Target: zinc-ribbon domain-containing protein from Atribacterota, MVLEGEVLKNYWNIFRLKMHLRSLIGEKDQGFLSLGKKAFQLIHDKELEREDLKENVQEILSIEDEIDQVREALHREMGQPPRKQCQSCGKYIDTYARYCPHCGNIQERSKSE
Starting antibody Fv, VH then VL, each chain numbered sequentially from 1: VH: QVQLVQSGSELKKPGASVKVSCKASEYLSRKPYMNWVKQAPGQGFEWMGWILRVIGKTTYAQGFTGRFVFSLDTSVSTAYLQISSLKAEDTATYYCANHFKKALAYWGQGTTVTVSS VL: DVVMTQTPPSLPVNPGEPASISCRSSQSLLDSNGDNLLHWYLQKPGQSPQLLIYKASNRFSGVPDRFSGSGSGTDFTLKISWVEAEDVGVYFCSQSNYEPETFGGGTKLEIK

Computed backbone of the complex, before any changes:
């Protein structure tokens, strides 16, 4: 079924975006860990000045913006309507299809989410 | 420092093709979208669209849905703009750019494509 | 497409004087998070654009505090509290609330 190939590609795209998002969240966590270690050492050594952590903070803020962009991309991909089964022939069709492209039978409107 | 470095300017004849490259620094290579922007001589800016690095999905603004192709080579952190069947109206400086907080904040130095017979 | 209208198109000033540039959009730039997705750029001669102000009023990193932005919805203003020789160039507003992102026609700032 040609439409099944499009459904699988969409799931693959969502999977890839979710994995990338997880990676970015891990990078942010490492950024906070690095910031905390650096701040701890500088305070322990009585050498902390306000500019010492600026680079670490900017990196974390950059990662947060990247996370926001990937979440937005993920939302766009997940906003594609899920497939439904034709009420007559059982083949997968677009959720909002009024007619099945395979058997031609009319479909009741799907419930909205 | 944050950098997008584009390929050098090009002089082309009508009907030819050009491929502009945009290499991202390590920091910018994580940015999810690469945008392309056109600036004709003495004119303002036209947003051309973007390519989403993670999945290769593209969006083109209405005036750029034909002869313009965005692509990526993630192994070298490089995005490409290819323009085929060049016309005189394609004479412009082309920029790659990344967002910060919804603004196009990081811009390449620009690549001037001149189409002249 | 959202139309961005800048005024004035040309702005001659003496060094040390204030400057003000207006940008009006054909649709509201206020997003669902309460952010105005209006941005200001300077393109100095022979250079790529540099971001000055994002989301109407936030200065980008490295931008002097003599630059400020204000406004909401459809009407926005960039102010330079005192103009310096290095401020010469073309100023652009842009919006990112709608695709395609669109830019104003520019304001050329010149030293008298």

Every structure and every outcome below is computed, not measured, so real binding may differ from what the models predict.

## Round 1: VH positions 27, 30, 33 and 100

Problem: What happens with VH Y27→N + R30→E + Y33→V + F100→W? In the starting design, Y27 hydrogen-bonds to the target's S62 and R30 forms salt bridges with its E27, E59 and E66. Y33 rests on the target's Q69, while F100 makes only slight contact with D65.

Solution: The combination is predicted to be strongly harmful, and the starting design remains the running best. The model no longer places any of the four new residues reliably, so there are no new contacts to read. One likely contributor is charge: E30 would put a negative side chain where the target is already rich in glutamate. The four changes can't be separated.

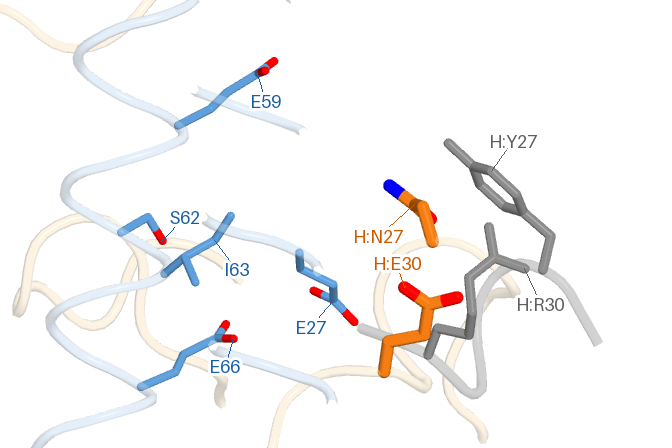
Close-up of VH R30→E and Y27→N with target residues E27, E59, S62, I63 and E66; the old side chains are gray, the new ones orange and the target's residues blue. Only one of the repeated predictions is pictured each time, with dashes for its possible hydrogen bonds; only those that persist from model to model count as bonds in the text.

## Round 2: VH positions 27, 99, 101 and 102

Problem: How does the starting design respond to VH Y27→D + H99→T + K101→T + K102→R? Y27 bonds to the target's S62, and H99 lightly meets D65 and Q69. K101 holds D65 through a backbone hydrogen bond, and K102 pairs with E72 in a salt bridge.

Solution: The variant underperforms in silico, so the running best is unchanged. The binder settles in a shifted pose where D27 and R102 have no lasting target contact. T99 touches what H99 touched, and T101 only grazes D65. R102 keeps its positive charge yet loses E72, so charge alone doesn't secure that contact. An acidic D27 also seems poorly suited to this acidic surface.

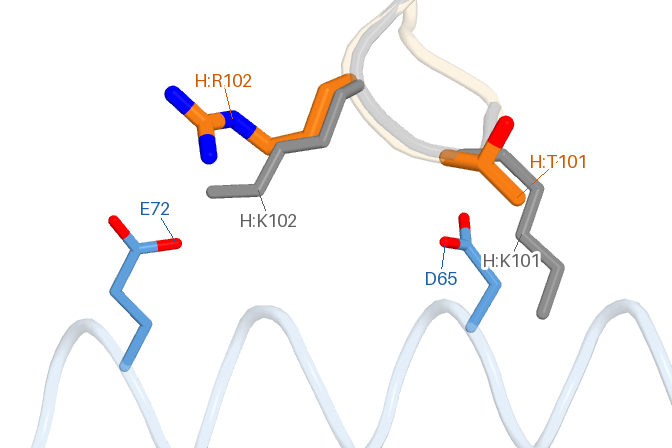
Close-up of VH K101→T and K102→R with target residues D65 and E72, the old binder laid onto the new pose.

## Round 3: VH positions 30 and 33

Problem: Can two small serines do the work of larger side chains, in VH R30→S + Y33→S? R30 bridges to the target's E27, E59 and E66, and Y33 lies against Q69.

Solution: The modelled interface deteriorates badly, and the running best stands. Neither serine is placed with confidence. Serine has neither arginine's charge nor tyrosine's aromatic bulk, which probably matters here, though the pair can't say which loss costs more.

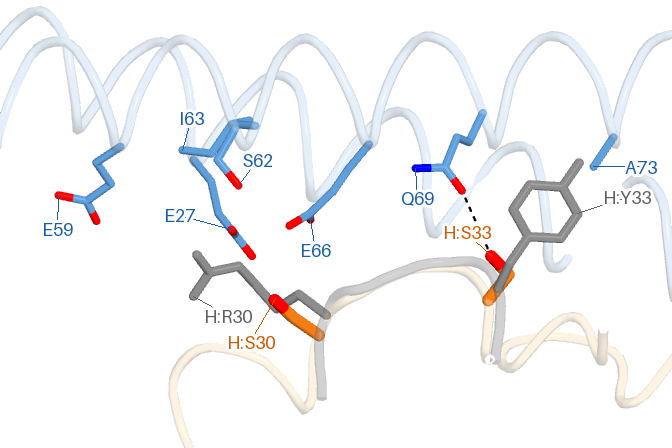
Close-up of VH R30→S and Y33→S with target residues E27, E59, S62, I63, E66, Q69 and A73.

## Round 4: VH position 32

Problem: What does VH P32→A do on its own? P32 sits against the target's E66, Q69 and V70.

Solution: The change is predicted to be harmless, with no real gain or loss, and it is not carried forward. A32 now makes a backbone hydrogen bond to E66, while the neighboring R30 gives up its salt bridge to that same residue. The smaller side chain offers less surface, and the new backbone bond may make up for it.

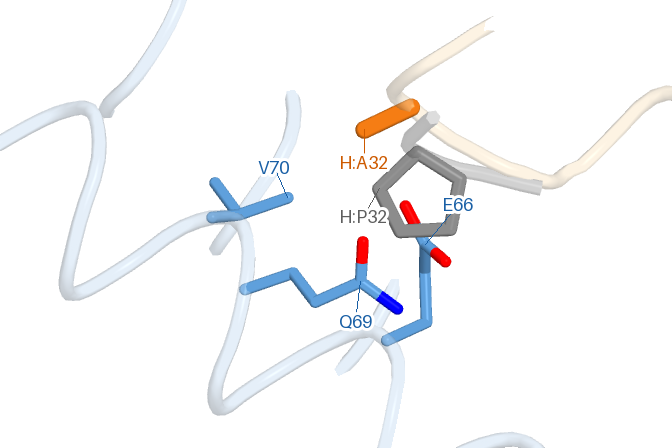
Close-up of VH P32→A with target residues E66, Q69 and V70.

## Round 5: VH position 99

Problem: What follows from the single change VH H99→R? H99 has only light contact with the target's D65 and Q69.

Solution: The variant outperforms the starting design in silico and becomes the running best. R99 itself still touches D65 and Q69 only lightly. The pose shifts, R30 gains contact with the target's L24, and Y27 no longer rests on S62. These contacts don't fully explain the gain, though a positive charge near D65 is a plausible help.

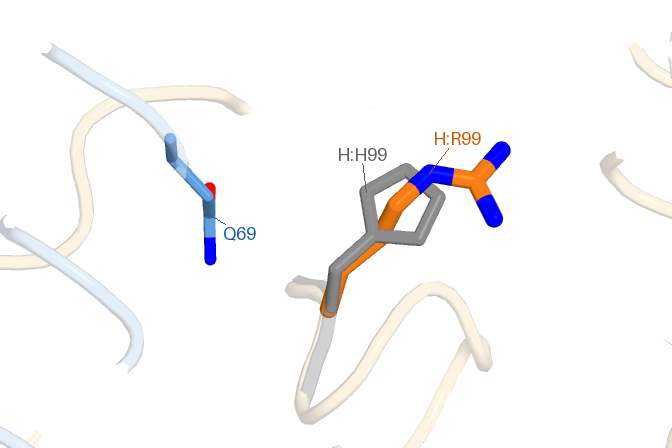
Close-up of VH H99→R with target residue Q69, the old binder laid onto the new pose.

## Round 6: VH positions 31, 32 and 106, VL position 61

Problem: With R99 in place, what does VH K31→H + P32→A + Y106→R + VL S61→I bring? K31 bonds to the target's S62 and forms a salt bridge with E66, and P32 covers E66, Q69 and V70. Neither Y106 nor VL S61 has a steady target contact.

Solution: Together the changes are predicted to be helpful, and all four are carried forward. In a shifted pose, H31 still rests on E66, A32 makes a backbone hydrogen bond to E66, and VL I61 reaches the target's Q58. R106 stays out of contact. R99 gains a backbone hydrogen bond to Q69, while R30 touches I63 but loses its E66 salt bridge. The new Q58 and Q69 contacts may contribute, but no single change can take the credit.

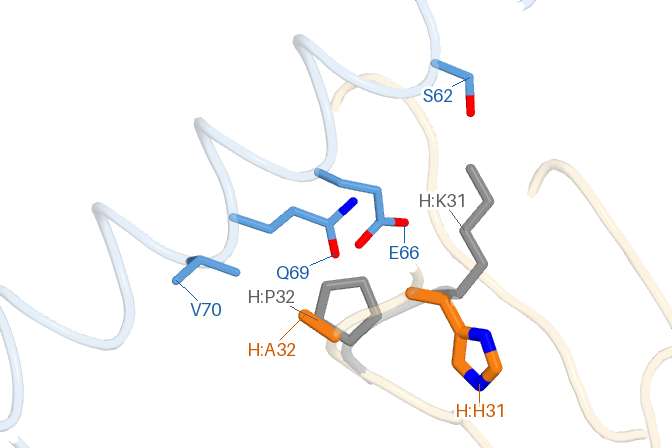
Close-up of VH P32→A and K31→H with target residues S62, E66, Q69 and V70.

## Round 7: VH positions 53 and 55

Problem: Does the running best accept VH R53→N + I55→Q? R53 hydrogen-bonds to the target's H20, and I55 nestles among N13, L17 and E77.

Solution: No: the pair is predicted to be severely harmful, and the running best is kept. The model gives no trustworthy placement for either residue. Q55 is polar where isoleucine is greasy, a likely poor match for L17, but R53→N changes at the same time.

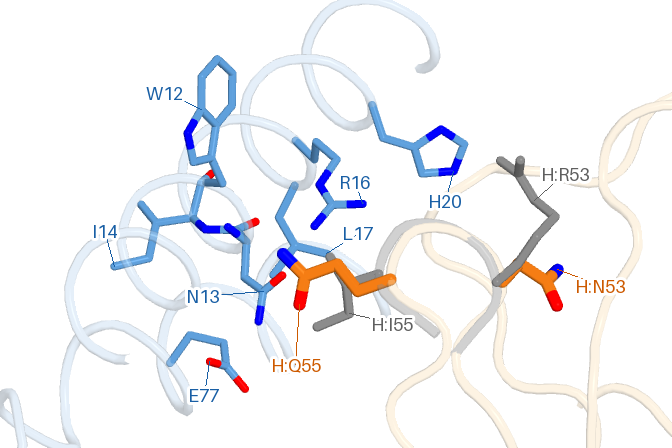
Close-up of VH I55→Q and R53→N with target residues W12, N13, I14, R16, L17, H20 and E77, the variant laid onto the earlier design's pose.

## Round 8: VH positions 30, 31, 52 and 102

Problem: What becomes of the interface with VH R30→K + H31→Y + L52→Y + K102→H? R30 bridges to the target's E27 and E59 and also contacts H20, L24, I63 and E66. H31 lies on E66, L52 lightly meets L17 and A73, and K102 bridges to E72.

Solution: It deteriorates sharply in the model, leaving the running best in place. K30 keeps both salt bridges but loses the wider contacts, and Y31 only brushes E66. Y52 sits more fully on L17 and A73, yet H102 has no steady partner and R99 loses its backbone bond to Q69. Lysine's slimmer side chain may cover less surface than arginine's, though four changes share this result.

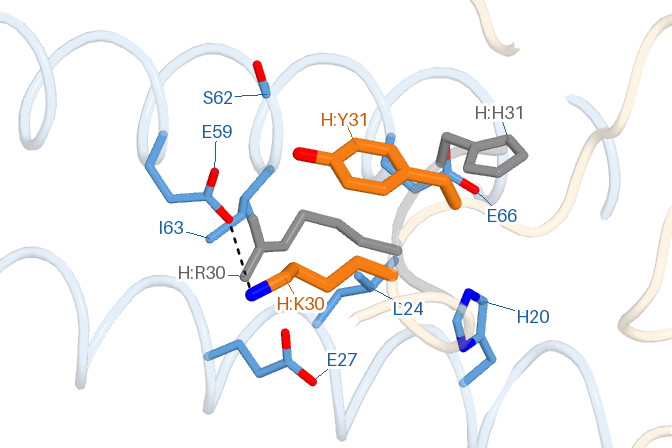
Close-up of VH R30→K and H31→Y with target residues H20, L24, E27, E59, S62, I63 and E66.

## Round 9: VH position 33

Problem: Is greasy bulk enough at this position, as in VH Y33→L? Y33 covers the target's Q69 and hydrogen-bonds to its R76.

Solution: Apparently not. This single change underperforms by a wide margin in silico, and the running best holds. L33 has just a slight touch on Q69 and no bond to R76, although L52 now settles on A73. Leucine lacks tyrosine's hydroxyl and aromatic ring, which likely accounts for much of the loss.

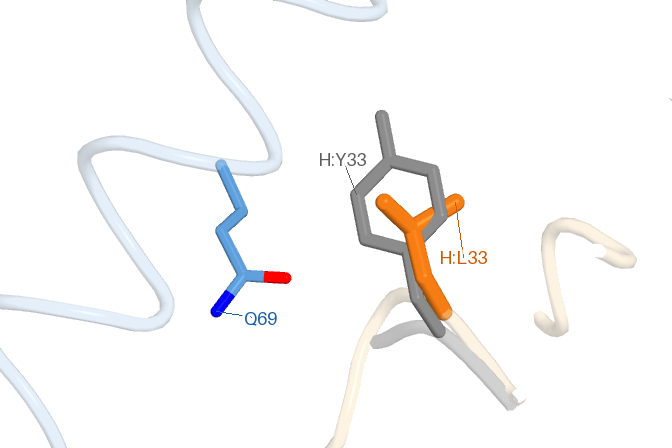
Close-up of VH Y33→L with target residue Q69, the old binder laid onto the new pose.

## Round 10: VH positions 30, 53, 101 and 102

Problem: How does VH R30→V + R53→S + K101→H + K102→N fare? R30 bridges to the target's E27 and E59, and R53 bonds to H20. K101 holds D65 through its backbone, and K102 bridges to E72.

Solution: The variant is predicted to be harmful, so the running best doesn't change. V30 only skims H20, and S53 and N102 have no steady contact. H101 keeps the backbone bond to D65, and L52 gains contact with A73 as the pose shifts. Three positive side chains give way to neutral ones opposite an acidic surface, a probable but unseparated cause.

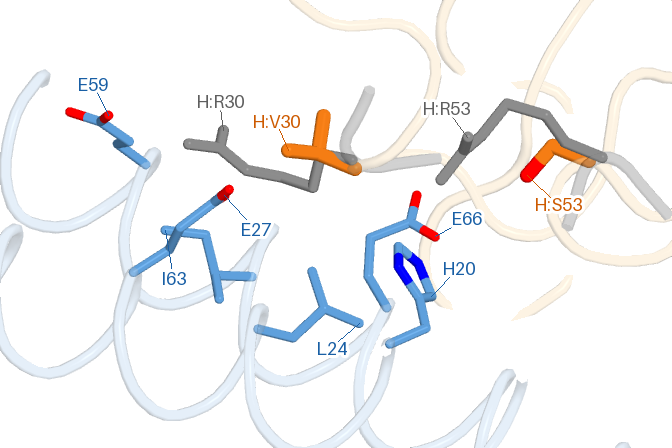
Close-up of VH R30→V and R53→S with target residues H20, L24, E27, E59, I63 and E66.

## Round 11: VH positions 30 and 32

Problem: What if proline returns beside a new threonine, in VH R30→T + A32→P? R30 has its salt bridges to the target's E27 and E59, and A32 its backbone bond to E66.

Solution: The pair is predicted to be harmless, roughly level with the running best, and is not carried forward. T30 loses both salt bridges but keeps a backbone bond to H20, touches L24 and hydrogen-bonds to E66. P32 spreads over H20, E66, Q69 and V70. That broader contact may offset the lost charge.

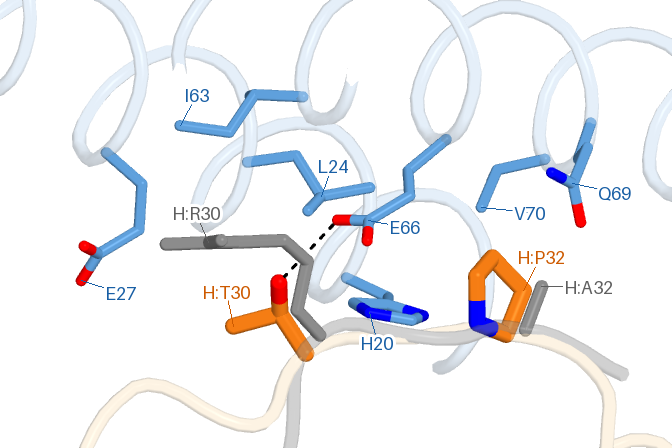
Close-up of VH R30→T and A32→P with target residues H20, L24, E27, I63, E66, Q69 and V70.

## Round 12: VH position 55

Problem: What does VH I55→P do alone? I55 contacts the target's N13, L17 and E77.

Solution: The modelled interface deteriorates greatly, and the running best remains. P55 can't be placed with confidence. Proline is more compact than isoleucine and probably fills this spot less well.

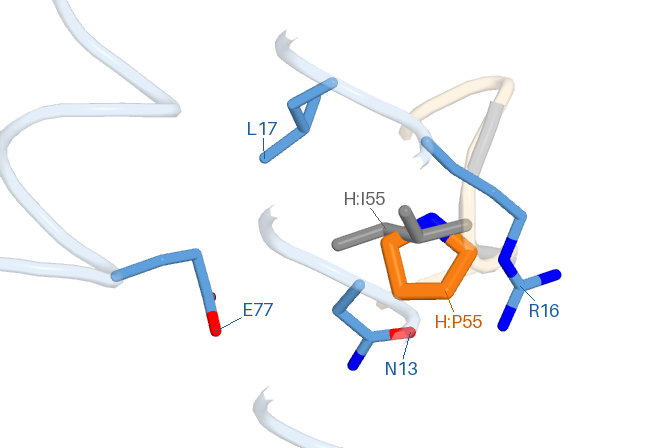
Close-up of VH I55→P with target residues N13, R16, L17 and E77, the variant laid onto the earlier design's pose.

## Round 13: VH positions 29, 54 and 99, VL position 61

Problem: Do near relatives serve as well, in VH S29→R + V54→L + R99→K + VL I61→M? S29 grazes the target's H20, V54 rests on R16 and H20, R99 makes its backbone bond to Q69, and VL I61 touches Q58.

Solution: Together they underperform in silico, and the running best is retained. Yet R29, K99 and VL M61 keep the earlier contacts, L54 makes a backbone bond to R16 and touches L17 and H20, and W50 gains R76. The contacts don't explain the decline.

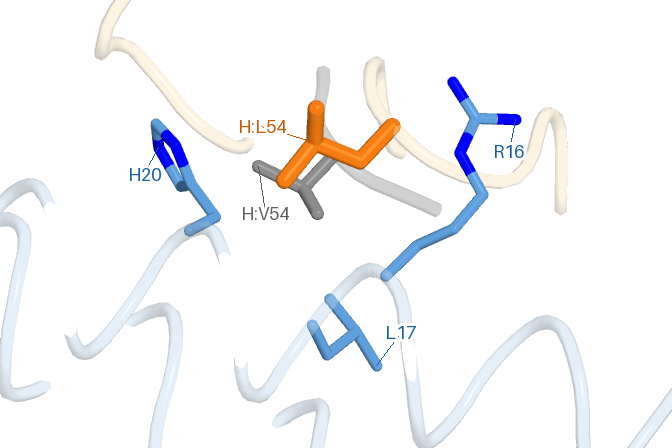
Close-up of VH V54→L with target residues R16, L17 and H20.

## Round 14: VH position 53, VL position 61

Problem: What happens with VH R53→T + VL I61→Q? R53 hydrogen-bonds to the target's H20, and VL I61 lies on Q58.

Solution: The pair is predicted to be helpful and becomes the running best. T53 has no steady contact, while VL Q61 still covers Q58. The pose shifts: Y27 bonds to the target's E27, S29 makes a backbone bond to H20, and R30 bonds to S62 while giving up L24, E66 and its E27 salt bridge. The new hydrogen bonds may outweigh those losses, but the two changes aren't separated.

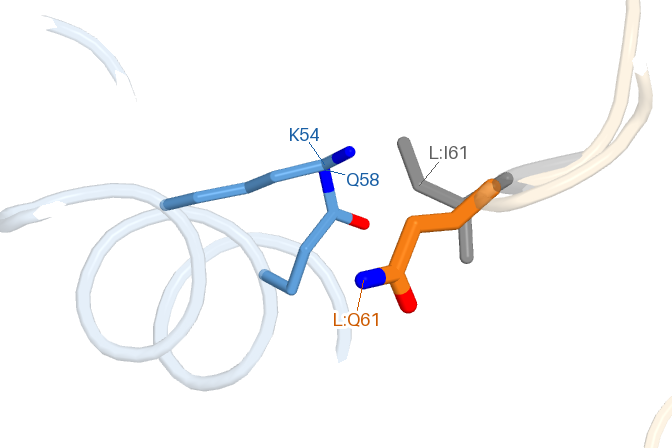
Close-up of VL I61→Q with target residues K54 and Q58.

## Round 15: VH positions 27, 30, 55 and 100

Problem: Can the running best absorb VH Y27→F + R30→N + I55→V + F100→N? Y27 bonds to the target's E27, and R30 bridges to E59 and bonds to S62. I55 contacts N13, R16, L17 and E77, and F100 covers L61, S62 and D65.

Solution: The combination is predicted to be profoundly harmful, and the running best stays. None of the new residues has a reliable placement. The set removes a hydroxyl, a positive charge and greasy bulk at once, any of which could matter.

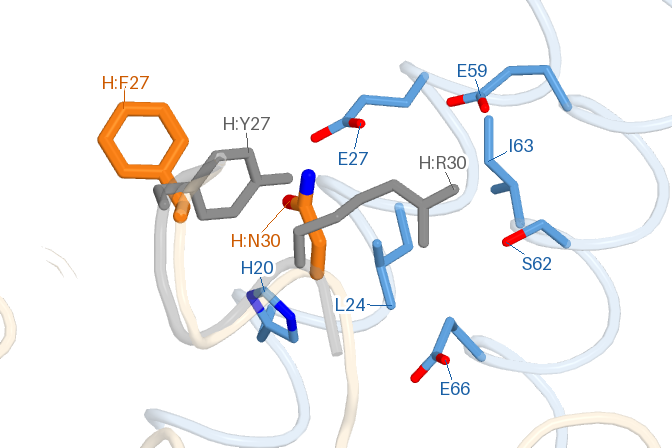
Close-up of VH R30→N and Y27→F with target residues H20, L24, E27, E59, S62, I63 and E66, the variant laid onto the earlier design's pose.

The overall best is therefore the round 14 design, predicted to be far better than the start: VH: QVQLVQSGSELKKPGASVKVSCKASEYLSRHAYMNWVKQAPGQGFEWMGWILTVIGKTTYAQGFTGRFVFSLDTSVSTAYLQISSLKAEDTATYYCANRFKKALARWGQGTTVTVSS VL: DVVMTQTPPSLPVNPGEPASISCRSSQSLLDSNGDNLLHWYLQKPGQSPQLLIYKASNRFQGVPDRFSGSGSGTDFTLKISWVEAEDVGVYFCSQSNYEPETFGGGTKLEIK

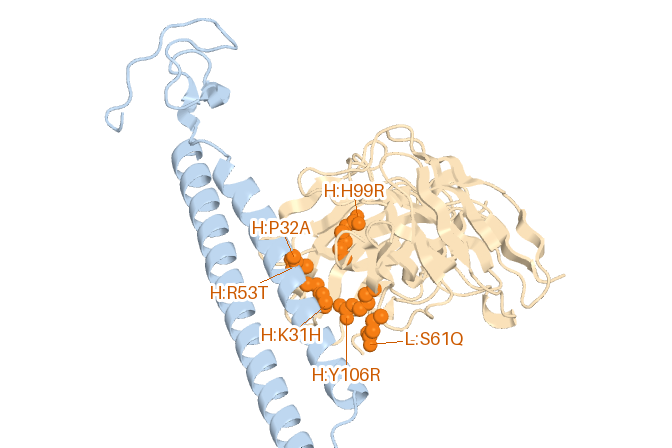
The whole final complex, target pale blue and binder pale orange, with the side chains that differ from the start as orange spheres.

## What this target wants from a binder

The predictions favor a VH-led interface. The clearest evidence is at Y33, where leucine alone is strongly harmful: keep an aromatic side chain that can also hydrogen-bond, facing the target's Q69 and R76. I55 wants greasy bulk against L17; proline alone fails there, and glutamine and valine fail in company.

The target's acidic patch favors positive charge. R99 helps on its own. K102 faces E72, and every replacement loses that contact in a losing round, always alongside other changes. R30 is usually best kept, yet threonine is tolerated when P32 returns. Acidic residues at 27 or 30 appear only in losing rounds, so they are best avoided.

Some positions are forgiving. Alanine and proline both work at VH 32, and R53 can become threonine in a winning pair despite losing H20. At VL 61, isoleucine and glutamine both reach Q58 in improved designs. Y27 and F100 are safest left alone, though their replacements were never tested singly.